Target, a Zf-HC2 domain-containing protein from a Betaproteobacteria bacterium: MKLKLTCKEAGRLISEGLDRKLSLPQRIALRLHLTICDACTRINAQFRFLRRAALRYPGPERDGGES

Starting antibody Fv: VH: EVQLVESGGGLVQPGGSLRLSCAASGYISDDQSIHWVRQAPGKGLEWIGGIDIEYGSTIFSPKFKGRFTISADTSKNTAYLQMNSLRAEDTAVYYCARLDFTKGFDYWGQGTLVTVSS VL: DIQMTQSPSSLSASVGDRVTITCRASSSQSKVPVHWYQQKPGKAPKLLIYSTSNLQSGVPSRFSGSRSGTDFTLTISSLQPEDFATYYCQQISYSNLLVTFGQGTKVEIK

Predicted complex (target, then binder):
């Protein structure tokens, strides 16, 4: 994996991290990217919010998450 | 509240091996990991590597990979630094420290002295 | 390995002086946060400033941190007797994930 992440690569790591533990290097690389990139920080928060909501209410459509 | 306590330092001859322990008390989150940092007498701080105690995933400085290994015992909330083929330049105080991805190294142990001398 | 250039390596100052210590990052690292530590002889380092400008709990407000371009600065607005120590900056290299420290600045009484 490239150490300096693109936003596409960061998005993939965010998605993977919802379902399984990323390696320590992957977590450090992602966190560094998030300190630099506000858009990916917002995307990370949205994915985590939606994941928690889907686990409790896998039901009808809702308006978008916080951001 | 987190506390880190190193142990296992001492005098060792060149070519020898030594294992240091870092016992952590308190919670270590996904945004945190346990790292080893050393300081030779009169010198600055030098990072060795780190570990996620719960899952065993490591990160290493290339300088130390091969001679040093990092492991953990999750049940004891303890990280280990195994040092092999020790040389005089490995003489240092060895600290363990918690790396918080936002705050940096926010908790440090007291350090344990390793002296490599014939 | 030291990747951050910290200056000066030592300085002498009097109680009450304004003290400024600088760490320079590479241009690719200018947006990566820098943390600052204080170390007294025989003791472990202690976190002072995290993420460039945030004061750690329990640290006196005379300590501050800032960034201008690639230059990260620790400032002590009015030096106190307990501030005579060695100071280190620290950053994680985004390109290779190395944790790097500056070489240290020893602040001595004049």
């Amino acid at each position: 994996m490239k150490l300096k992440l693109t936003c596409k690569e960061a998005g993939r790591l965010i998605s993977e991290g919802l379902d399984r533990k990323l390696s320590l290097p992957q977590r450090i690389a992602l966190r560094l990217h998030l300190t630099i990139c506000d858009a990916c920080t917002r995307i990370n928060a949205q994915f985590r919010f939606l994941r928690r909501a889907a686990l409790r209410y896998p039901g009808p459509e809702r308006d978008g998450g916080e951001s | 509240e987190v506390q880190l306590v190193e142990s296992g330092g001492g005098l060792v001859q060149p070519g020898g091996s030594l294992r240091l322990s870092c016992a952590a008390s308190g919670y270590i989150s996904d945004d945190q990991s346990i790292h080893w940092v050393r300081q030779a007498p009169g010198k600055g701080l030098e990072w060795i590597g780190g570990i996620d105690i719960e899952y065993g995933s490591t990160i290493f400085s290339p300088k130390f990979k091969g001679r040093f290994t990092i492991s953990a015992d999750t049940s004891k909330n303890t990280a280990y630094l195994q040092m092999n083929s020790l040389r005089a330049e490995d003489t240092a105080v060895y600290y363990c420290a918690r790396l918080d991805f936002t705050k940096g190294f926010d908790y440090w142990g007291q350090g344990t002295l390793v002296t490599v001398s014939s | 390995d030291i990747q951050m250039t910290q200056s000066p390596s030592s300085l002498s100052a009097s109680v009450g002086d304004r003290v400024t210590i600088t760490c320079r990052a590479s241009s690719s690292q200018s947006k990566v946060p820098v943390h600052w530590y204080q170390q007294k002889p025989g003791k472990a380092p202690k976190l002072l400033i995290y993420s460039t400008s945030n004061l750690q709990s329990g640290v006196p407000s005379r300590f501050s941190g800032s960034r201008s371009g690639t230059d990260f600065t620790l400032t002590i607005s009015s030096l106190q007797p307990e501030d005579f120590a060695t100071y280190y900056c620290q950053q994680i290299s985004y390109s290779n994930l190395l944790v790097t420290f500056g070489q240290g600045t020893k602040v001595e009484i004049k």

The site combines a largely hydrophobic helical surface (L24, P25, I28, L32, H33, T35, I36), the helical arginines R27 and R31, and loop residues M1 to K4, K21 and S23. Target residues are unprefixed, while H: and L: mark the antibody's heavy and light chains, each numbered sequentially. All structures and binding changes here come from computation, not experiment.

Initially, H:D30, H:D52 and H:D31 form salt bridges with K21, R27 and R31, respectively. H:S57, H:I59 and H:F101 gather around L24, while L:I92, L:Y94 and L:L97 cover the helix and the target's N-terminus. Each mutant is built from, and compared with, the best design so far: the incumbent.

The first mutant combines S to Y at position H:57, I to F at L:92 and L to T at L:97, and is predicted to bind much more weakly. No reliable complex emerges. H:S57 lies against S23 and L24 and hydrogen-bonds to the L24 backbone, a close approach that tyrosine may crowd, though the light-chain swaps also alter hydrophobic contacts.

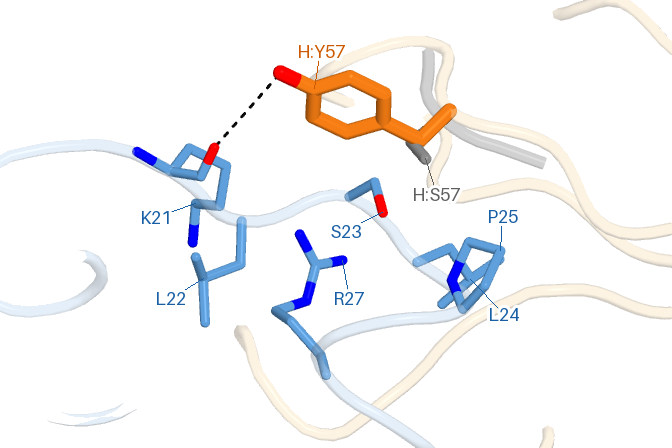
S to Y at H:57 near S23 and L24, with the old side chain gray, the new one orange and the target blue. Only one of the repeated predictions is pictured each time, with dashes for its possible hydrogen bonds; the description keeps to bonds found in a majority of the models.

Swapping D to Q at position H:52, I to V at L:92 and L to R at L:97 is computed to be strongly unfavorable. The placement of the antibody becomes uncertain. Glutamine lacks the charge that pairs with R27, and arginine puts a positive charge where leucine meets L3, P25 and A29; either could be costly.

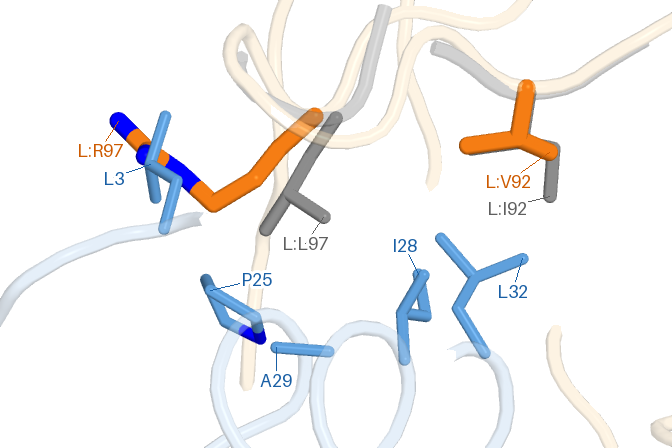
L to R at L:97 and I to V at L:92, overlaid on the earlier pose with L3, P25, I28 and L32.

Y to E at position H:55, S to M at H:57 and I to R at H:59 are together predicted to diminish binding sharply. With no dependable structure, the cause is open. Glutamate might suit neighboring K21, but methionine gives up the serine hydroxyl, and arginine is a poor chemical match for L24, P25 and I28.

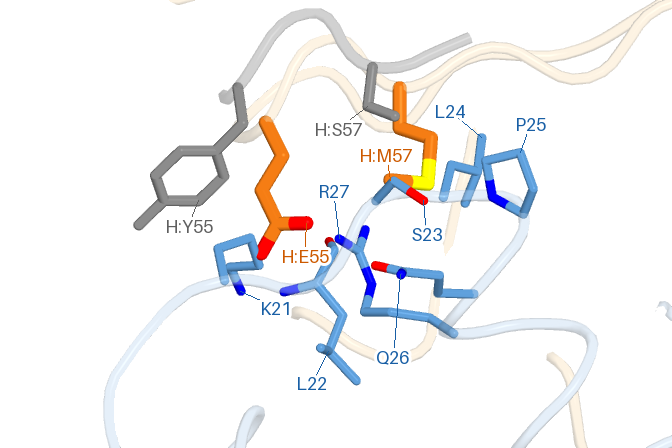
S to M at H:57 and Y to E at H:55, overlaid on the earlier pose with K21, S23 and L24.

A mutant with I to Y at position H:59 and L to W at L:97 is predicted to bind far more weakly. It too lacks a convincing binding mode. Both original side chains contact P25, so a pair of bulky rings may overfill that region.

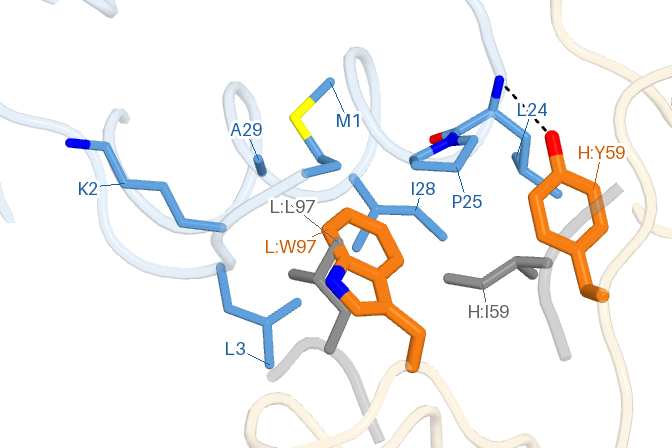
L to W at L:97 and I to Y at H:59 beside L3, L24, P25 and I28.

The combination of D to H at position H:52, F to L at H:101 and K to D at L:31 is computed to be very unfavorable, and its structure is unreliable. L:K31 only grazes I36, so the likelier causes are losing the acid opposite R27 and the ring spanning L24, R27, I28 and R31.

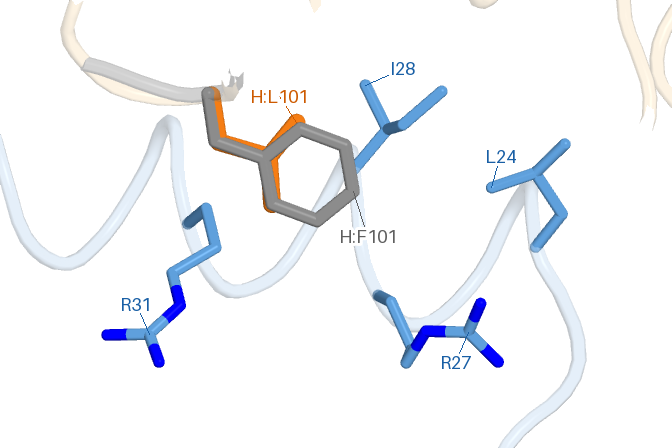
F to L at H:101, overlaid on the earlier pose with L24, R27, I28 and R31.

S to T at position H:33, I to V at L:92 and L to Y at L:97 are predicted to diminish binding. Threonine keeps the L24 contact, but the shorter valine scarcely reaches I28 and L32. Tyrosine leaves L3 and P25 for I28, A29 and L32, apparently without making up the difference.

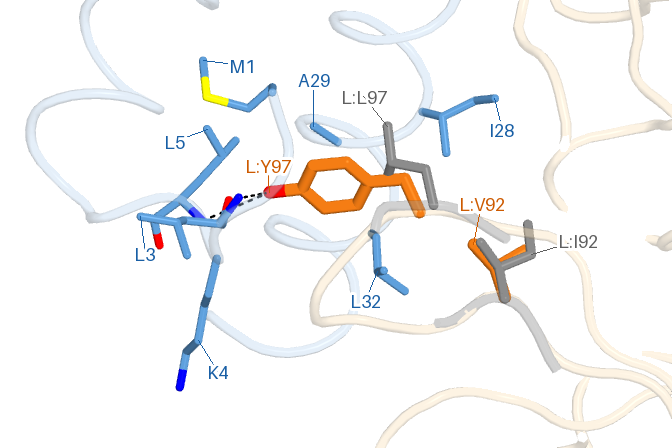
L to Y at L:97 and I to V at L:92 near L3, I28, A29 and L32.

Pairing V to L at position L:32 with L to D at L:97 is predicted to boost binding. Valine only skims target L32 and I36, whereas the longer leucine rests against both and T35, a plausible source of the gain. L:D97 has no persistent contact, but L:L98 now meets L3 and I28, and H:T102 hydrogen-bonds to R31. L:P33 loses T35 and L:I92 loses I28. This mutant becomes the incumbent.

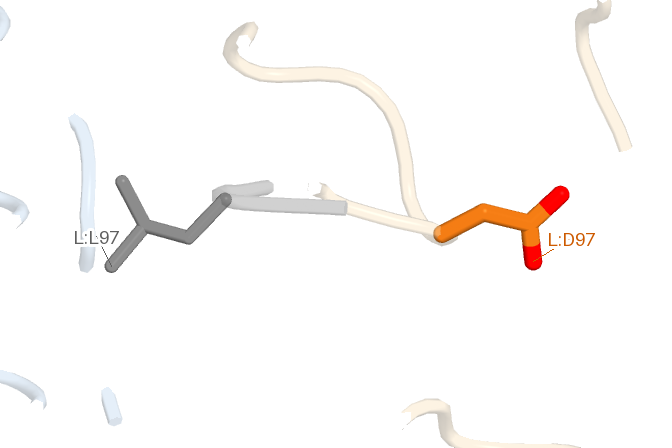
L to D at L:97, with the old binder overlaid on the new pose and no target residue close enough to draw.

With Y to F at position H:55, I to M at H:59 and Y to M at L:94, the next mutant is predicted to bind more tightly. H:F55 adds S23 to its K21 contact, H:M59 trades P25 and I28 for M1 while keeping L24, and L:M94 retains L3, K4 and L32 but not I36. L:I92 regains I28 and L:D97 hydrogen-bonds to the L3 backbone, while the H:T102 and L:L98 contacts disappear. Flexible methionines may accommodate the target's N-terminus better, though no swap is tested alone. All three enter the incumbent.

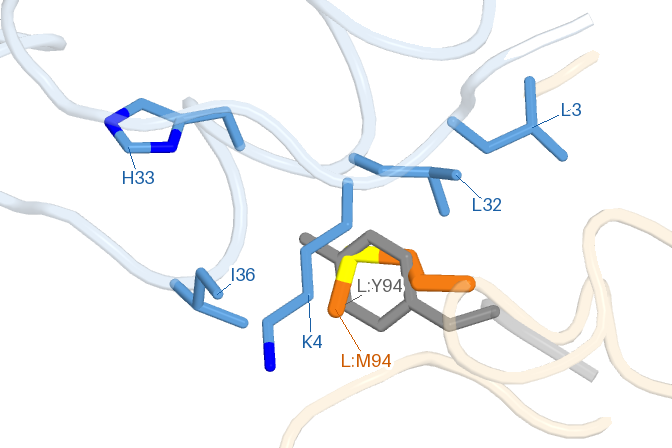
Y to M at L:94 beside L3, K4, L32, H33 and I36.

Q to Y at position H:32 with V to I at L:99 is computed to be roughly neutral. Neither original residue engages the target steadily, and of the new ones only tyrosine brushes R27. H:D30 loses its bonds to K21 and R27 at little apparent net cost. The incumbent stays.

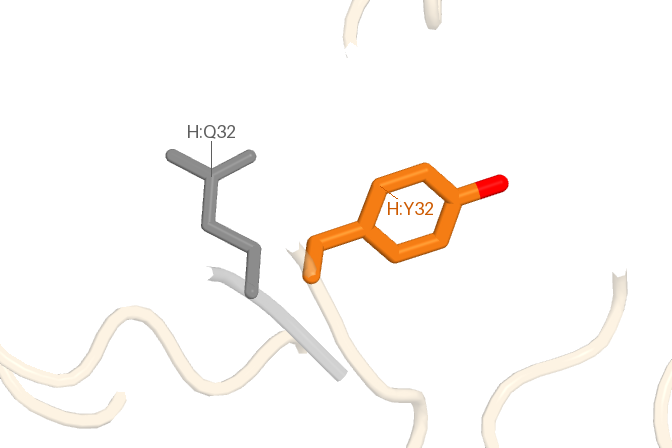
Q to Y at H:32, with no target residue close enough to draw.

S to F at position H:57, together with a reversion of M to Y at L:94, is predicted to diminish binding severely. No trustworthy complex results. Since earlier incumbents accommodate L:Y94, suspicion falls on phenylalanine, which adds bulk and has no hydroxyl to offer the L24 backbone.

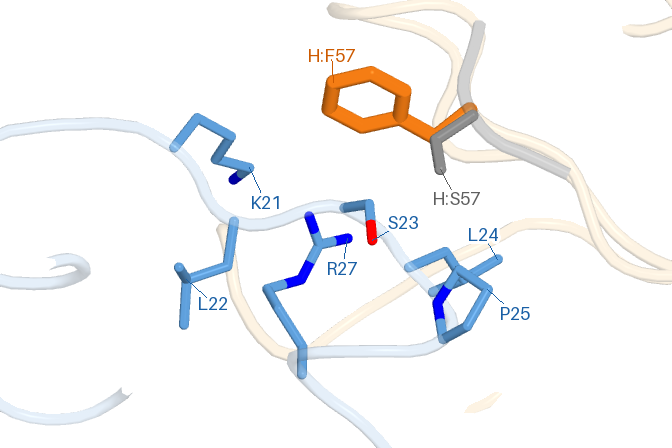
S to F at H:57 near S23, L24 and P25.

The mutant carrying M to N at position H:59, F to W at H:101 and L to D at L:32 is predicted to bind much more weakly, with no well-defined placement. Polar groups replace the hydrocarbon facing M1 and L24 on one side and L32, T35 and I36 on the other. Tryptophan may also be too large beside R31 and L32.

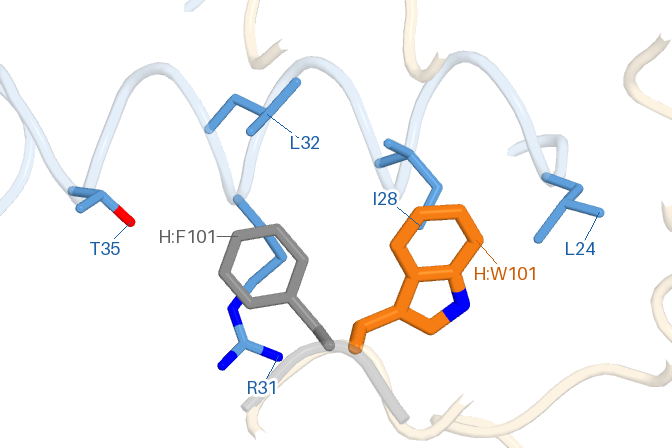
F to W at H:101, overlaid on the earlier pose with I28, R31, L32 and T35.

Swapping F to S at position H:55 and L to W at L:32 is computed to be unfavorable. Serine loses S23 and hardly reaches K21, while tryptophan keeps L32 and I36 but misses T35. H:F101 shifts from L32 toward L24 and R27, and L:I92 loses I28. A new salt bridge from H:E54 to K21 seems not to offset the poorer fit.

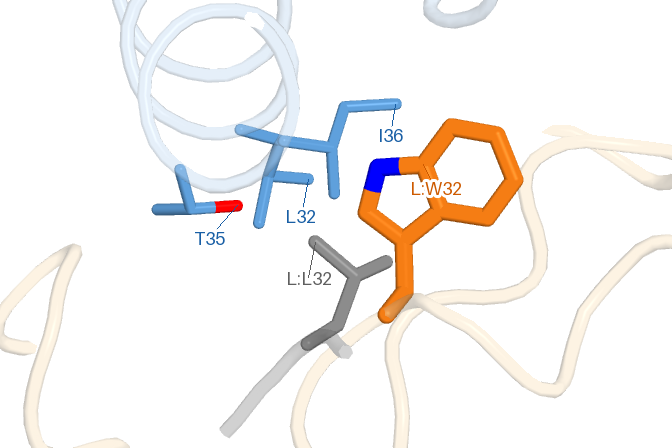
L to W at L:32 beside target L32, T35 and I36.

S to I at position L:28, Q to D at L:29 and S to D at L:95 are jointly predicted to boost binding. None of the original residues has a lasting target contact. Isoleucine now lies against K4, whose long aliphatic stem suits it, and L:M94 picks up I36. The aspartates make no steady contact, although their charge may complement this basic site at a distance. The mutant takes over as incumbent.

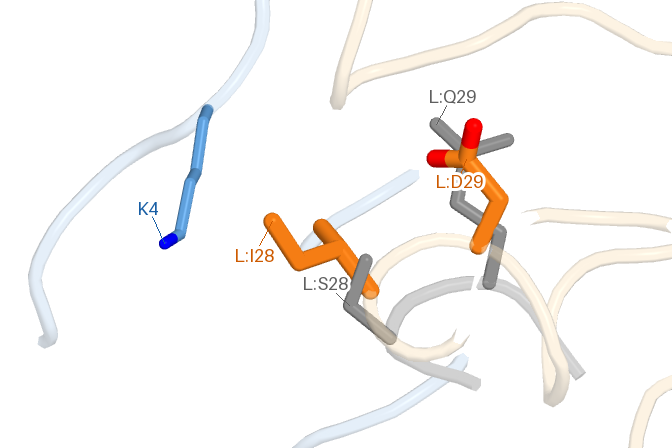
S to I at L:28 and Q to D at L:29 near K4.

For S to R at position L:93 plus D to S at L:97, predicted binding is essentially unchanged. Arginine, like the serine before it, only brushes L3. L:S97 preserves the hydrogen bond to the L3 backbone while trading contact with K2 for L3, and H:M59 gains I28. A negative charge at L:97 thus appears dispensable. Neither swap is kept.

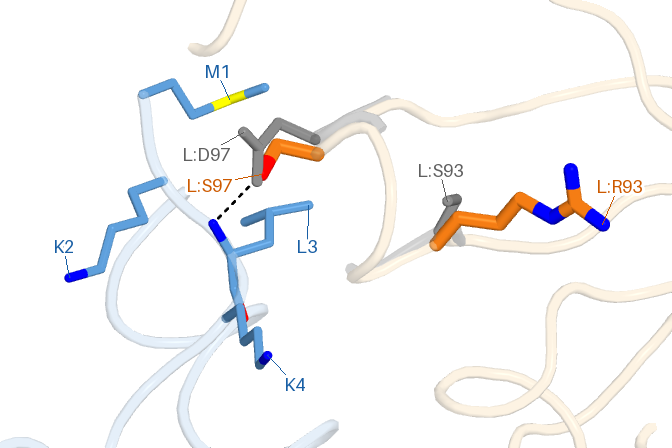
D to S at L:97 and S to R at L:93 beside M1, K2, L3 and K4.

Combining D to F at position H:30, S to H at H:57 and M to S at H:59 is computed to be highly unfavorable. The complex cannot be modelled reliably. The swaps remove an acid paired with K21, enlarge the residue next to the L24 backbone and shorten the one covering M1 and L24, so the loss cannot be assigned.

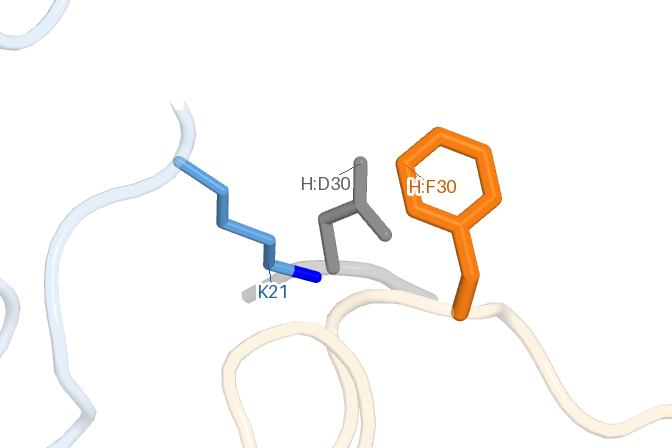
D to F at H:30, overlaid on the earlier pose with K21.

D to S at position H:52 with D to H at L:97 is predicted to diminish binding greatly. Histidine preserves the K2 contact and the L3 backbone bond, which points toward H:52. There, salt bridges to K21 and R27 give way to a hydrogen bond with R27, although H:E54 steps in at K21. H:S57 also loses its packing against L24, and L:I28 loses K4.

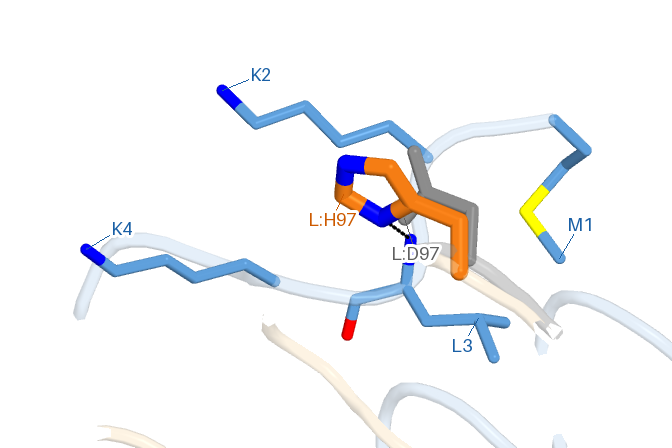
D to H at L:97 beside M1, K2, L3 and K4.

A mutant with S to T at position H:57, M to S at L:94 and D to L at L:97 is predicted to bind far more weakly. Threonine keeps the L24 backbone bond but packs only against S23. L:S94 exchanges side-chain contact with K4, L32 and I36 for a backbone hydrogen bond to K4. Leucine recovers L3, P25 and A29 but gives up K2 and the L3 backbone bond. Contacts also shift elsewhere, with H:F101 leaving L32 for L24 and L:L32 losing T35. Thinner coverage of the helix around L32 may explain much of the loss.

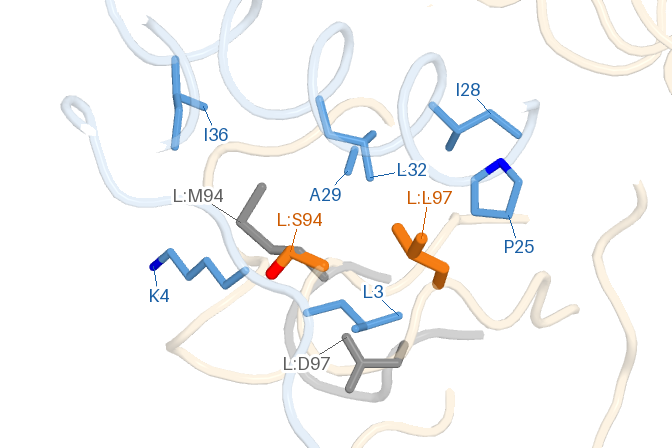
D to L at L:97 and M to S at L:94 near L3, K4, P25, L32 and I36.

D to N at position H:52 with F to E at H:101 is computed to be strongly unfavorable, and no credible complex forms. Asparagine resembles aspartate in shape but cannot form salt bridges with K21 and R27. Glutamate could in principle pair with R31, but it replaces a ring that covers both R31 and L32.

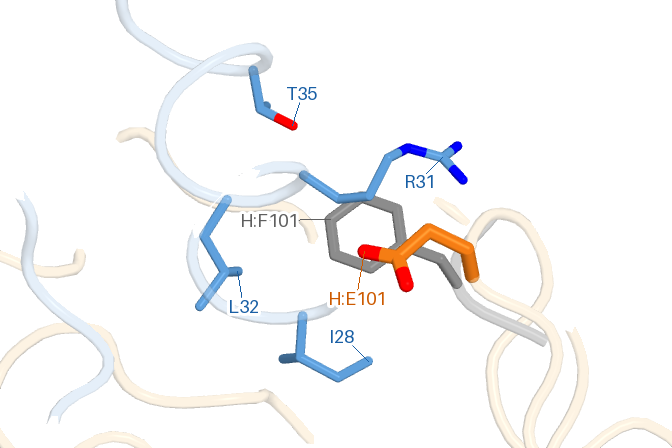
F to E at H:101, overlaid on the earlier pose with I28, R31, L32 and T35.

The best design overall is the last incumbent, which has a confidently modelled interface and is predicted to bind much more tightly than the start. It carries H:F55, H:M59, L:I28, L:D29, L:L32, L:M94, L:D95 and L:D97.

Final sequence: VH: EVQLVESGGGLVQPGGSLRLSCAASGYISDDQSIHWVRQAPGKGLEWIGGIDIEFGSTMFSPKFKGRFTISADTSKNTAYLQMNSLRAEDTAVYYCARLDFTKGFDYWGQGTLVTVSS VL: DIQMTQSPSSLSASVGDRVTITCRASSIDSKLPVHWYQQKPGKAPKLLIYSTSNLQSGVPSRFSGSRSGTDFTLTISSLQPEDFATYYCQQISMDNDLVTFGQGTKVEIK

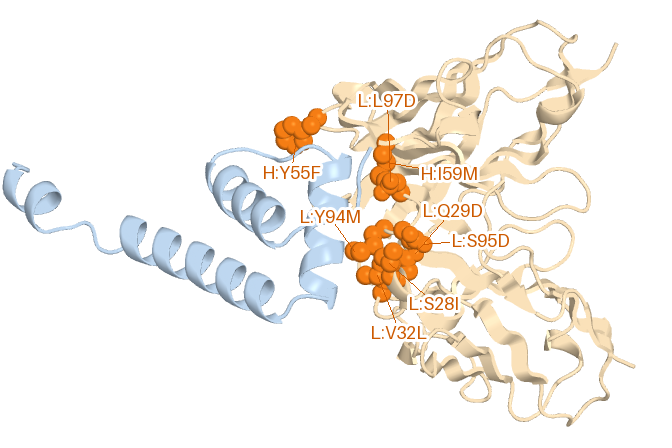
The final complex, with the target pale blue, the binder pale orange and side chains that differ from the start as orange spheres.

For this target, the predictions favor acids opposite the basic residues: H:D52 for K21 and R27, H:D31 for R31 and, apparently less critically, H:D30 for K21. They favor a small serine at H:57 that bonds to the L24 backbone, and phenylalanines at H:55 against K21 and at H:101 against R31 and L32. Medium-sized nonpolar side chains carry much of the rest: H:M59 covers M1 and L24, L:L32, L:I92 and L:M94 share the helical face from I28 to I36, and L:I28 reaches K4. At L:97, aspartate or serine can bond to the L3 backbone.

Because every mutant combines swaps, these preferences are inferences. The computed results argue against removing the charge at H:52, enlarging H:57, replacing H:F101, shrinking H:55, L:92 or L:94, and putting polar or bulky aromatic residues at H:59 or L:32.